The target is a type II toxin-antitoxin system RelE/ParE family toxin from Oenococcus oeni.

Target sequence: MLNFIFPASFNKKWRSLDLNDSDKEDLKYLIANYVKNVPLNDKGQKFPGDVIRKTAGAIKYRYAPSNTNQGKSGSYRIIYFIYSEDGQNVYFLDIYPKNVKENLTDEEENKIKVFIKKFKKELRKRRK

Starting antibody Fv, numbered sequentially along each chain: VH: QVQLVQSGAEVKKPGASVKVSCKASGYTFTDYWISWVRQAPGQGLEWMGVISGKGLKDYAQKLQGRVTMTTDTSTSTAYMELRSLRSDDTAVYYCARESLFSLDVWGQGTTVTVSS VL: DIQMTQSPSSLSASVGDRVTITCRASEDIKNLLSWYQQKPGKAPKLLIYAAELLETGVPSRFSGSGSGTDFTLTISSLQPEDFATYYCQQNYSDGTFGQGTKLEIK

Modelled complex:
């Protein structure tokens, strides 16, 4: 029921950081395990990370690869969003190392907001 | 206005190297990645690799070992160097800004001709 | 490696025609597909991204659809300026392009 979508732009960044396919399976497992073990609330299924308010629903997740000797304090930041269509879809947008930047720039946030708004608008059209 | 301006045409002999420049303007260089794409005469488009404004990179597997991409953040310029040139490297070489899921702004192209 | 196959390789059509160009991926690429237009001697221009999202400034007669392995680009009413070669690109793994479809106007 949980689908993971890795765009080429995310995959290129993933590889440029020397992260491999095993690390990608680790990321999928960590997200799926969180979703499985966290109780549902009034607002539905909770996903790991914190919502970025200026992005129309993007989430910033602090990712620490399980097999790199780094803790959950996070070596990386992952930006993703969730949408429902034939199950729950985890759509990855960006990854960057913690030491590069703490937060997205205003330009980056606006780019994500525009994308998510257009994407959700097209999704609503298909449900009619 | 977002713009990518590339260096001029090059004529090279087999075995030589070529380095193409791509100067960016109208946006924050370090917020985007630059892809390189080439097009042989009468042929389609071939993705070569991508580099960030901070020098992180990912190359097409078939070009590993022959291609080097670099950036200079002080001049907002990306570079692509292709070594050990062969006649089938004759192409127009494009730089393009990578958006989230696509190549949204393209340079004008740089023709590289490799001939004896 | 993901292979992208476009159909047809070329076609001729008249102004006002509805034109459909297809792109097939060798494996499931979700909605991670872009369409580009290239006129002779010019750089490609982005038309569609994420299979169906229209790039800013692209005329509404262009539309994209599809998911998984089969994708289409449609021009609802062909205009003289639409004479070009069209490329799809998968954005799932590395960014492989289709071989192109040349659209000639009768």
């Amino acid at each position: 029921m949980l689908n993971f979508i890795f765009p080429a732009s995310f995959n290129k960044k993933w590889r440029s950081l020397d992260l491999n396919d095993s690390d990608k399976e680790d990321l999928k497992y960590l997200i799926a395990n969180y979703v499985k073990n966290v109780p549902l609330n009034d607002k539905g299924q909770k996903f790991p990370g914190d919502v970025i308010r200026k992005t129309a629903g993007a989430i910033k997740y602090r990712y620490a690869p399980s097999n790199t000797n780094q803790g959950k304090s996070g070596s990386y930041r992952i930006i993703y969003f969730i949408y429902s269509e034939d199950g729950q879809n985890v759509y990855f947008l960006d990854i960057y190392p913690k030491n590069v930047k703490e937060n997205l720039t205003d330009e980056e946030e606006n780019k994500i907001k525009v994308f998510i708004k257009k994407f959700k608008k097209e999704l609503r059209k298909r449900r009619k | 206005q977002v713009q990518l301006v590339q260096s001029g045409a090059e004529v090279k002999k087999p075995g030589a190297s070529v380095k193409v420049s791509c100067k960016a303007s109208g946006y924050t260089f370090t917020d985007y990645w630059i892809s390189w794409v080439r097009q042989a005469p009468g042929q389609g488009l071939e993705w070569m690799g991508v580099i960030s404004g901070k020098g992180l990179k990912d190359y097409a597997q078939k070009l590993q070992g022959r291609v080097t991409m670099t950036t200079d953040t002080s001049t907002s310029t990306a570079y692509m160097e292709l070594r050990s040139l062969r006649s089938d490297d004759t192409a127009v070489y494009y730089c393009a800004r990578e958006s989230l899921f696509s190549l949204d702004v393209w340079g004008q192209g740089t023709t590289v001709t490799v001939s004896s | 490696d993901i292979q992208m196959t476009q159909s047809p390789s070329s076609l001729s059509a008249s102004v006002g025609d509805r034109v459909t160009i297809t792109c097939r991926a060798s494996e499931d690429i979700k909605n991670l597909l872009s369409w580009y237009q290239q006129k002779p001697g010019k750089a490609p221009k982005l038309l569609i991204y994420a299979a169906e999202l229209l790039e800013t400034g692209v005329p509404s007669r262009f539309s994209g659809s599809g998911s998984g392995t089969d994708f289409t680009l449609t021009i609802s009413s062909l205009q003289p300026e639409d004479f070009a070669t069209y490329y799809c690109q998968q954005n799932y793994s590395d960014g492989t392009f289709g071989q192109g479809t040349k659209l000639e106007i009768k």

All structures and effects on binding here are computed predictions, not measurements.

The first candidate changes VL leucine 32 to tyrosine and VL asparagine 91 to methionine. Computed binding goes down sharply. In the starting design, Leu32 in CDR-L1 packs against target Pro7 and Tyr91, while Asn91 in CDR-L3 forms a backbone hydrogen bond with target Ala8. The variant has no reliable pose; the larger side chains may crowd this patch, but neither can be singled out.

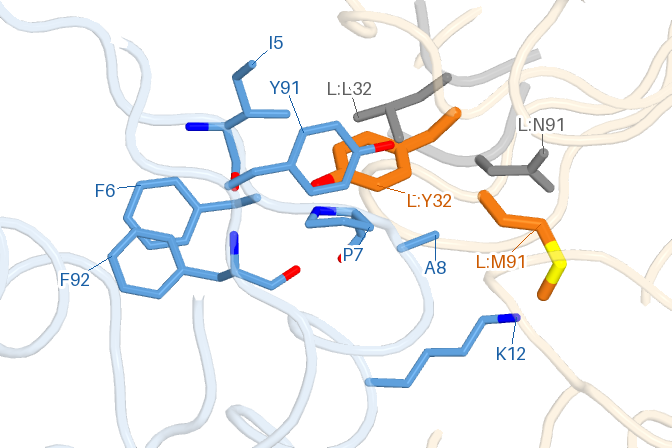
VL leucine 32 to tyrosine and asparagine 91 to methionine, overlaid on the earlier pose near target Pro7, Ala8 and Tyr91, with old side chains gray, new ones orange and target residues blue. These views use one predicted model apiece and draw its polar contacts as dashes; only those that persist from model to model count as bonds in the text.

With VH tyrosine 32 to alanine and VH phenylalanine 101 to lysine, computed binding goes far down. Tyr32 in CDR-H1 had hydrogen-bonded to target Glu107, and Phe101 in CDR-H3 had rested on target Leu93 and Phe115. No dependable pose emerges. Alanine lacks the hydroxyl, and lysine brings charge to a hydrophobic surface, so either could be responsible.

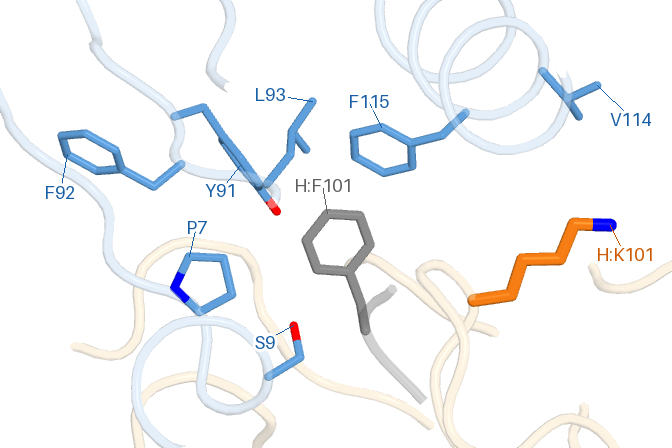
VH phenylalanine 101 to lysine, overlaid on the earlier pose near target Leu93 and Phe115.

Mutating VH leucine 56 to tyrosine sends computed binding steeply down. This CDR-H2 leucine only grazes target Ser16 and Leu17, whereas tyrosine packs against both and reaches target Pro97. The added contact does not explain the loss.

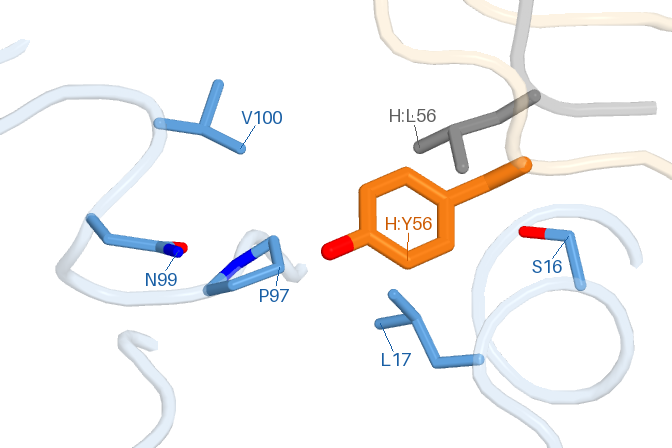
VH leucine 56 to tyrosine, with target Ser16, Leu17 and Pro97.

The next candidate combines VH phenylalanine 101 to isoleucine, VL leucine 32 to phenylalanine and VL serine 93 to arginine. Computed binding goes down by a wide margin. Ile101 loses target Leu93 and only brushes target Tyr91 and Phe115. Phe32 keeps target Tyr91 but loses Pro7, and VL Asn31 gives up its hydrogen bond to that tyrosine. Arg93, like the serine, makes little contact. Looser hydrophobic packing is a plausible cause.

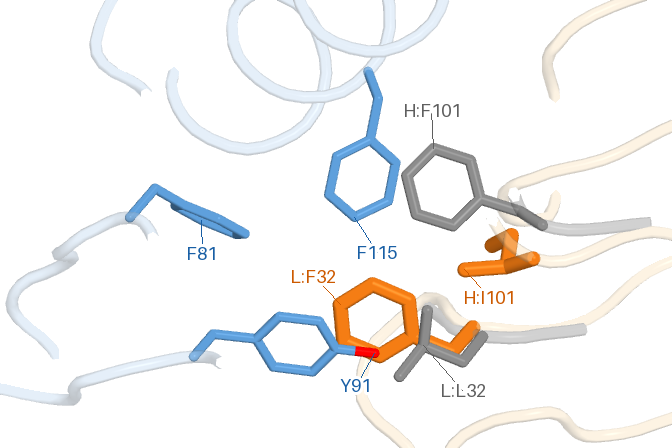
VL leucine 32 to phenylalanine and VH phenylalanine 101 to isoleucine, with the old binder overlaid on the new pose near target Tyr91 and Phe115.

Computed binding goes up with VH leucine 103 to methionine, and this becomes the best design so far. The CDR-H3 leucine has no stable target contact, and methionine just reaches target Lys12. So light a touch hardly explains the gain; the flexible side chain may help the loop settle.

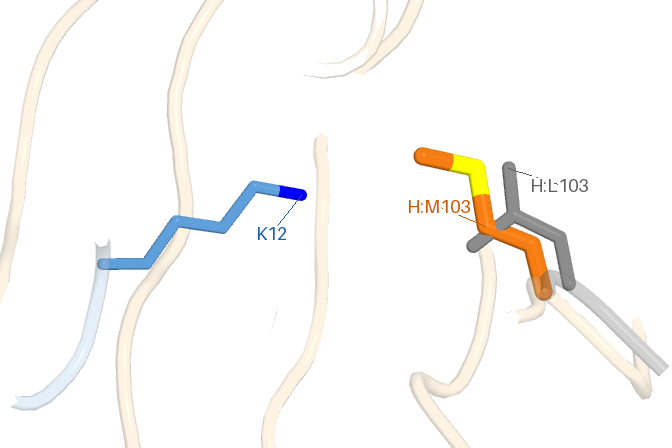
VH leucine 103 to methionine, with target Lys12.

VH aspartate 58 to alanine leaves computed binding about level and is not kept. Asp58 in CDR-H2 packs against target Lys12 and Arg15, forming a salt bridge with the latter. Alanine lies against Arg15 and Ser16 instead, while VL Asn31 and Asn91 gain contacts with target Phe115 and Ala8, respectively. The salt bridge seems dispensable, or these gains offset its loss.

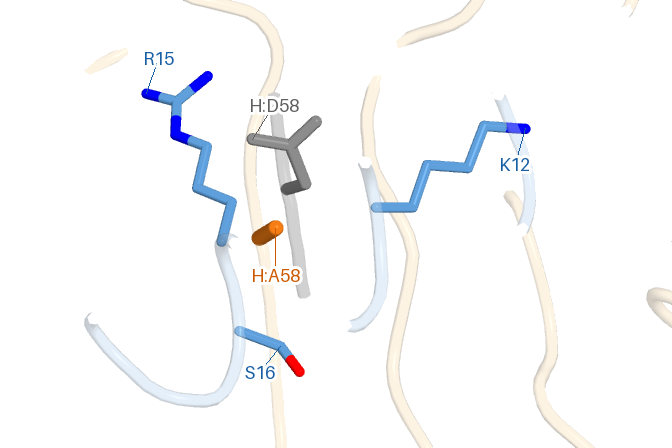
VH aspartate 58 to alanine, with target Lys12, Arg15 and Ser16.

When VH tryptophan 33 to isoleucine, VH leucine 56 to isoleucine and VL asparagine 31 to leucine come together, computed binding goes down. Position 33 in CDR-H1 moves from target Lys13 and Ser16 to Lys12 and Lys13. Ile56 adds target Ser16, and Leu31 adds target Glu122. However, VH Tyr32 loses its hydrogen bond to target Glu107, and VL Leu32 leaves target Tyr91. These losses may outweigh the new packing.

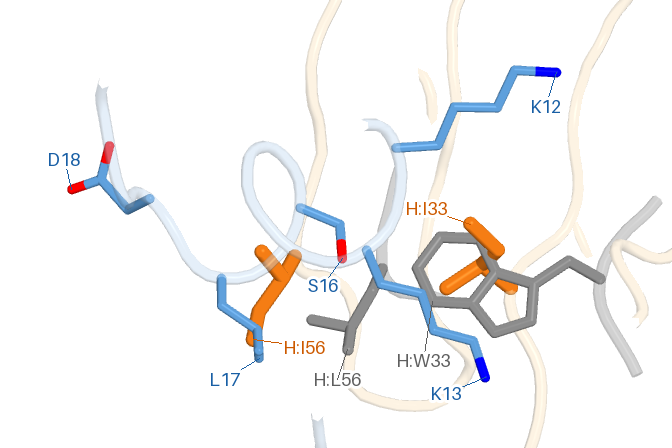
VH leucine 56 to isoleucine and tryptophan 33 to isoleucine, with target Lys12, Lys13, Ser16 and Leu17.

Another candidate carries VH lysine 57 to threonine, VH leucine 100 to isoleucine and VL asparagine 31 to aspartate. Computed binding goes up, making it the best design so far. In CDR-H3, Ile100 retains the leucine's packing on target Ile112, adds Leu93 and hydrogen-bonds through its backbone to Ser9. Asp31 stays against target Phe119 and gains a salt bridge to Lys118, while VL Leu32 picks up target Phe115. Position 57 skims target Ser16 either way. Fuller packing and the charge pair could both contribute.

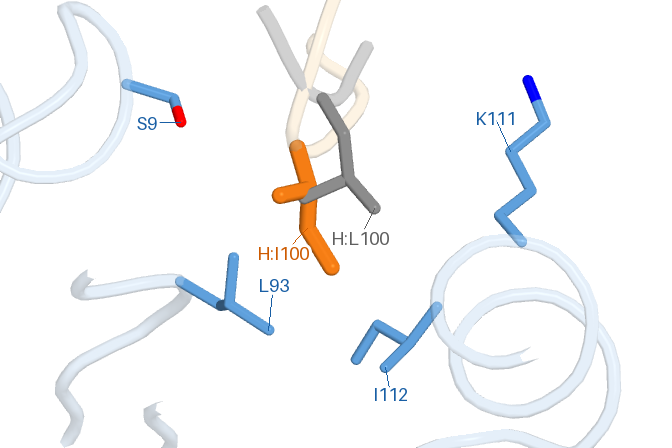
VH leucine 100 to isoleucine, with target Ser9, Leu93 and Ile112.

For VH phenylalanine 101 to tyrosine, computed binding goes down. The ring keeps target Phe115 but trades Leu93 for Pro7. VH Tyr32 loses target Thr105 and Glu108, and although VH Thr28 gains a hydrogen bond to target Glu107, VH Asp31 now sits near both glutamates, where repulsion is expected. The hydroxyl probably fits poorly in this hydrophobic site.

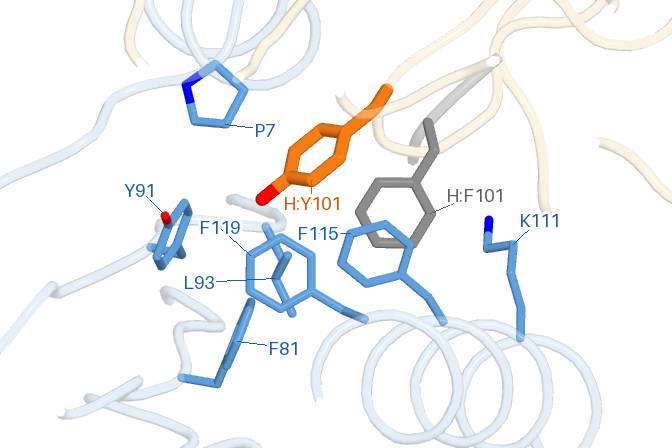
VH phenylalanine 101 to tyrosine, with target Pro7, Leu93 and Phe115.

Combining VH isoleucine 100 to leucine, VH phenylalanine 101 to isoleucine and VL aspartate 94 to asparagine also takes computed binding down. The pose shifts: position 100 exchanges target Ile112 for Phe115, Ile101 loses target Leu93, and Asn94 makes only glancing contacts. VH Asp31 and Tyr32 leave target Thr105, and Asp31 again approaches target Glu107 and Glu108. The resemblance to the previous candidate suggests that Phe101 helps hold the whole pose.

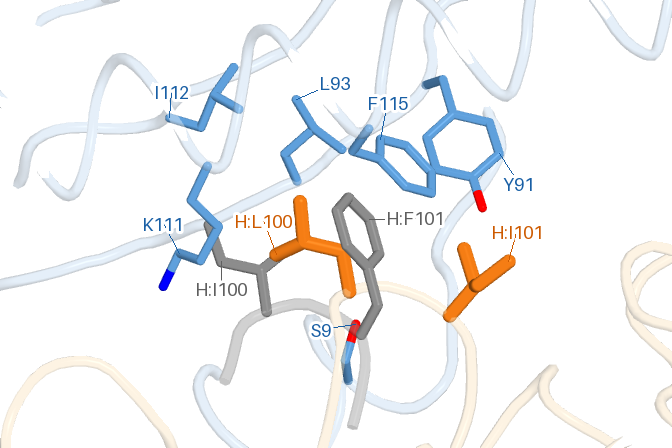
VH isoleucine 100 to leucine and phenylalanine 101 to isoleucine, with target Leu93, Ile112 and Phe115.

With VH tryptophan 33 to tyrosine and VH serine 99 to glycine, computed binding goes up, and both mutations join the best design so far. Tyr33 preserves the packing on target Lys13 and Ser16 and adds a hydrogen bond to Ser16, on which VH Leu56 and Asp58 now also rest. The backbone of VH Asp31 bonds to target Lys101. Position 99 in CDR-H3 has little contact before or after. The new hydrogen bonds may help, as may glycine's backbone freedom.

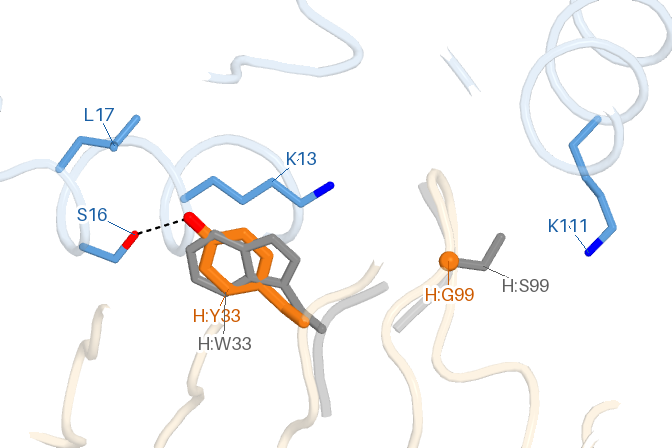
VH tryptophan 33 to tyrosine and serine 99 to glycine, with target Lys13, Ser16 and Lys111.

Changing VH tyrosine 32 to lysine and VH tyrosine 33 to leucine brings computed binding down. Lys32 forms a salt bridge with target Glu108 but gives up the ring's packing and hydrogen bond at Thr105. Leu33 packs against target Lys12, Lys13 and Ser16 without the hydrogen bond, and VH Asp31 loses target Lys101 and Thr105. The charge pair apparently cannot replace what the tyrosines supply.

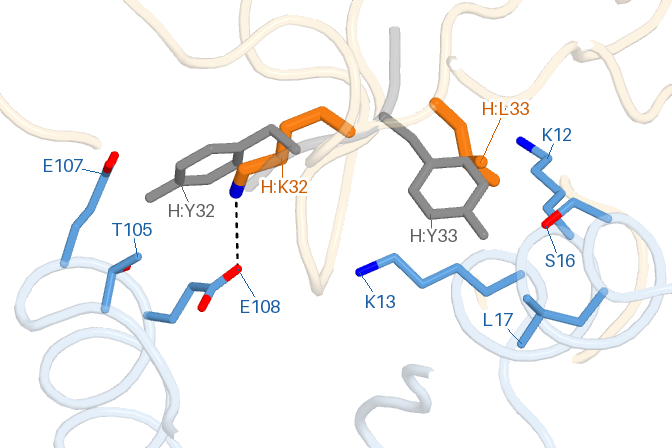
VH tyrosine 33 to leucine and tyrosine 32 to lysine, with target Lys13, Ser16, Thr105 and Glu108.

Computed binding is essentially unchanged by VL glutamate 52 to aspartate with VL serine 93 to aspartate, so neither is kept. Asp52 in CDR-L2 gains a salt bridge to target Lys118 but remains near the like-charged Glu122, which may cancel the benefit. Position 93 bonds to target Asn11 through its backbone with either side chain.

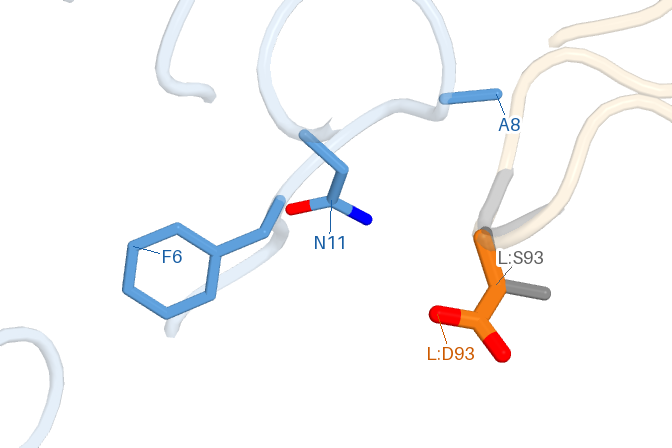
VL serine 93 to aspartate, with target Phe6, Ala8 and Asn11.

Pairing VH arginine 97 to tyrosine with VL asparagine 91 to leucine drives computed binding sharply down. Arg97 in CDR-H3 had formed a salt bridge with target Glu107, and Asn91 had hydrogen-bonded to target Ala8 and Ser9. The variant cannot be placed reliably. Tyrosine lacks the charge and leucine the amide, and either loss could matter.

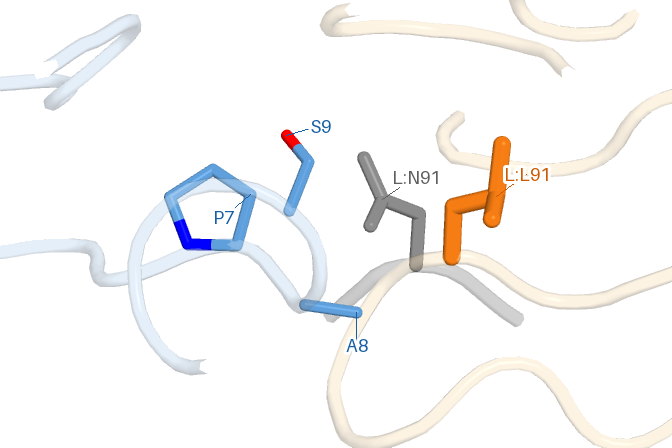
VL asparagine 91 to leucine, with target Pro7, Ala8 and Ser9.

The best design overall carries VH Tyr33, Thr57, Gly99, Ile100 and Met103, plus VL Asp31. Its computed binding is far above the start, and its interface is predicted with confidence.

Final sequence: VH: QVQLVQSGAEVKKPGASVKVSCKASGYTFTDYYISWVRQAPGQGLEWMGVISGKGLTDYAQKLQGRVTMTTDTSTSTAYMELRSLRSDDTAVYYCAREGIFSMDVWGQGTTVTVSS VL: DIQMTQSPSSLSASVGDRVTITCRASEDIKDLLSWYQQKPGKAPKLLIYAAELLETGVPSRFSGSGSGTDFTLTISSLQPEDFATYYCQQNYSDGTFGQGTKLEIK

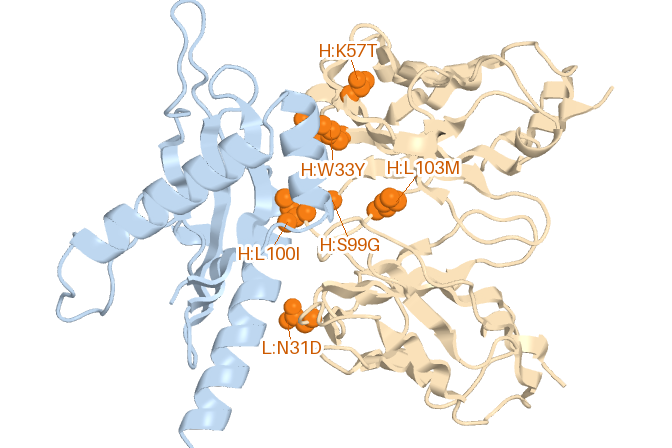
The final complex, with the target pale blue, the binder pale orange and side chains that differ from the start as orange spheres.

The predictions favor hydrophobic side chains against target Leu93, Ile112 and Phe115, supplied by VH Ile100 and Phe101, with VL Leu32 covering target Pro7, Tyr91 and Phe115. Around this core they favor hydrogen bonding: VL Asn91 to target Ala8 and Ser9, VH Tyr32 to target Thr105, and VH Tyr33 to target Ser16. Complementary charges pair VL Asp31 with target Lys118, VH Arg97 with target Glu107, and VH Glu98 with target Lys12. Most of these preferences rest on combined mutations or retained contacts, whereas the advantage of methionine over leucine at VH 103 is isolated.

The clearest changes to avoid are tyrosine at VH 56 or VH 101, each unfavorable alone. Every candidate that replaces VH Phe101, VH Tyr32 or VL Asn91, or puts an aromatic ring at VL 32, has lower computed binding. Extra contact is no guarantee of a predicted gain, and salt bridges from VH 58 or VL 52 appear to add little.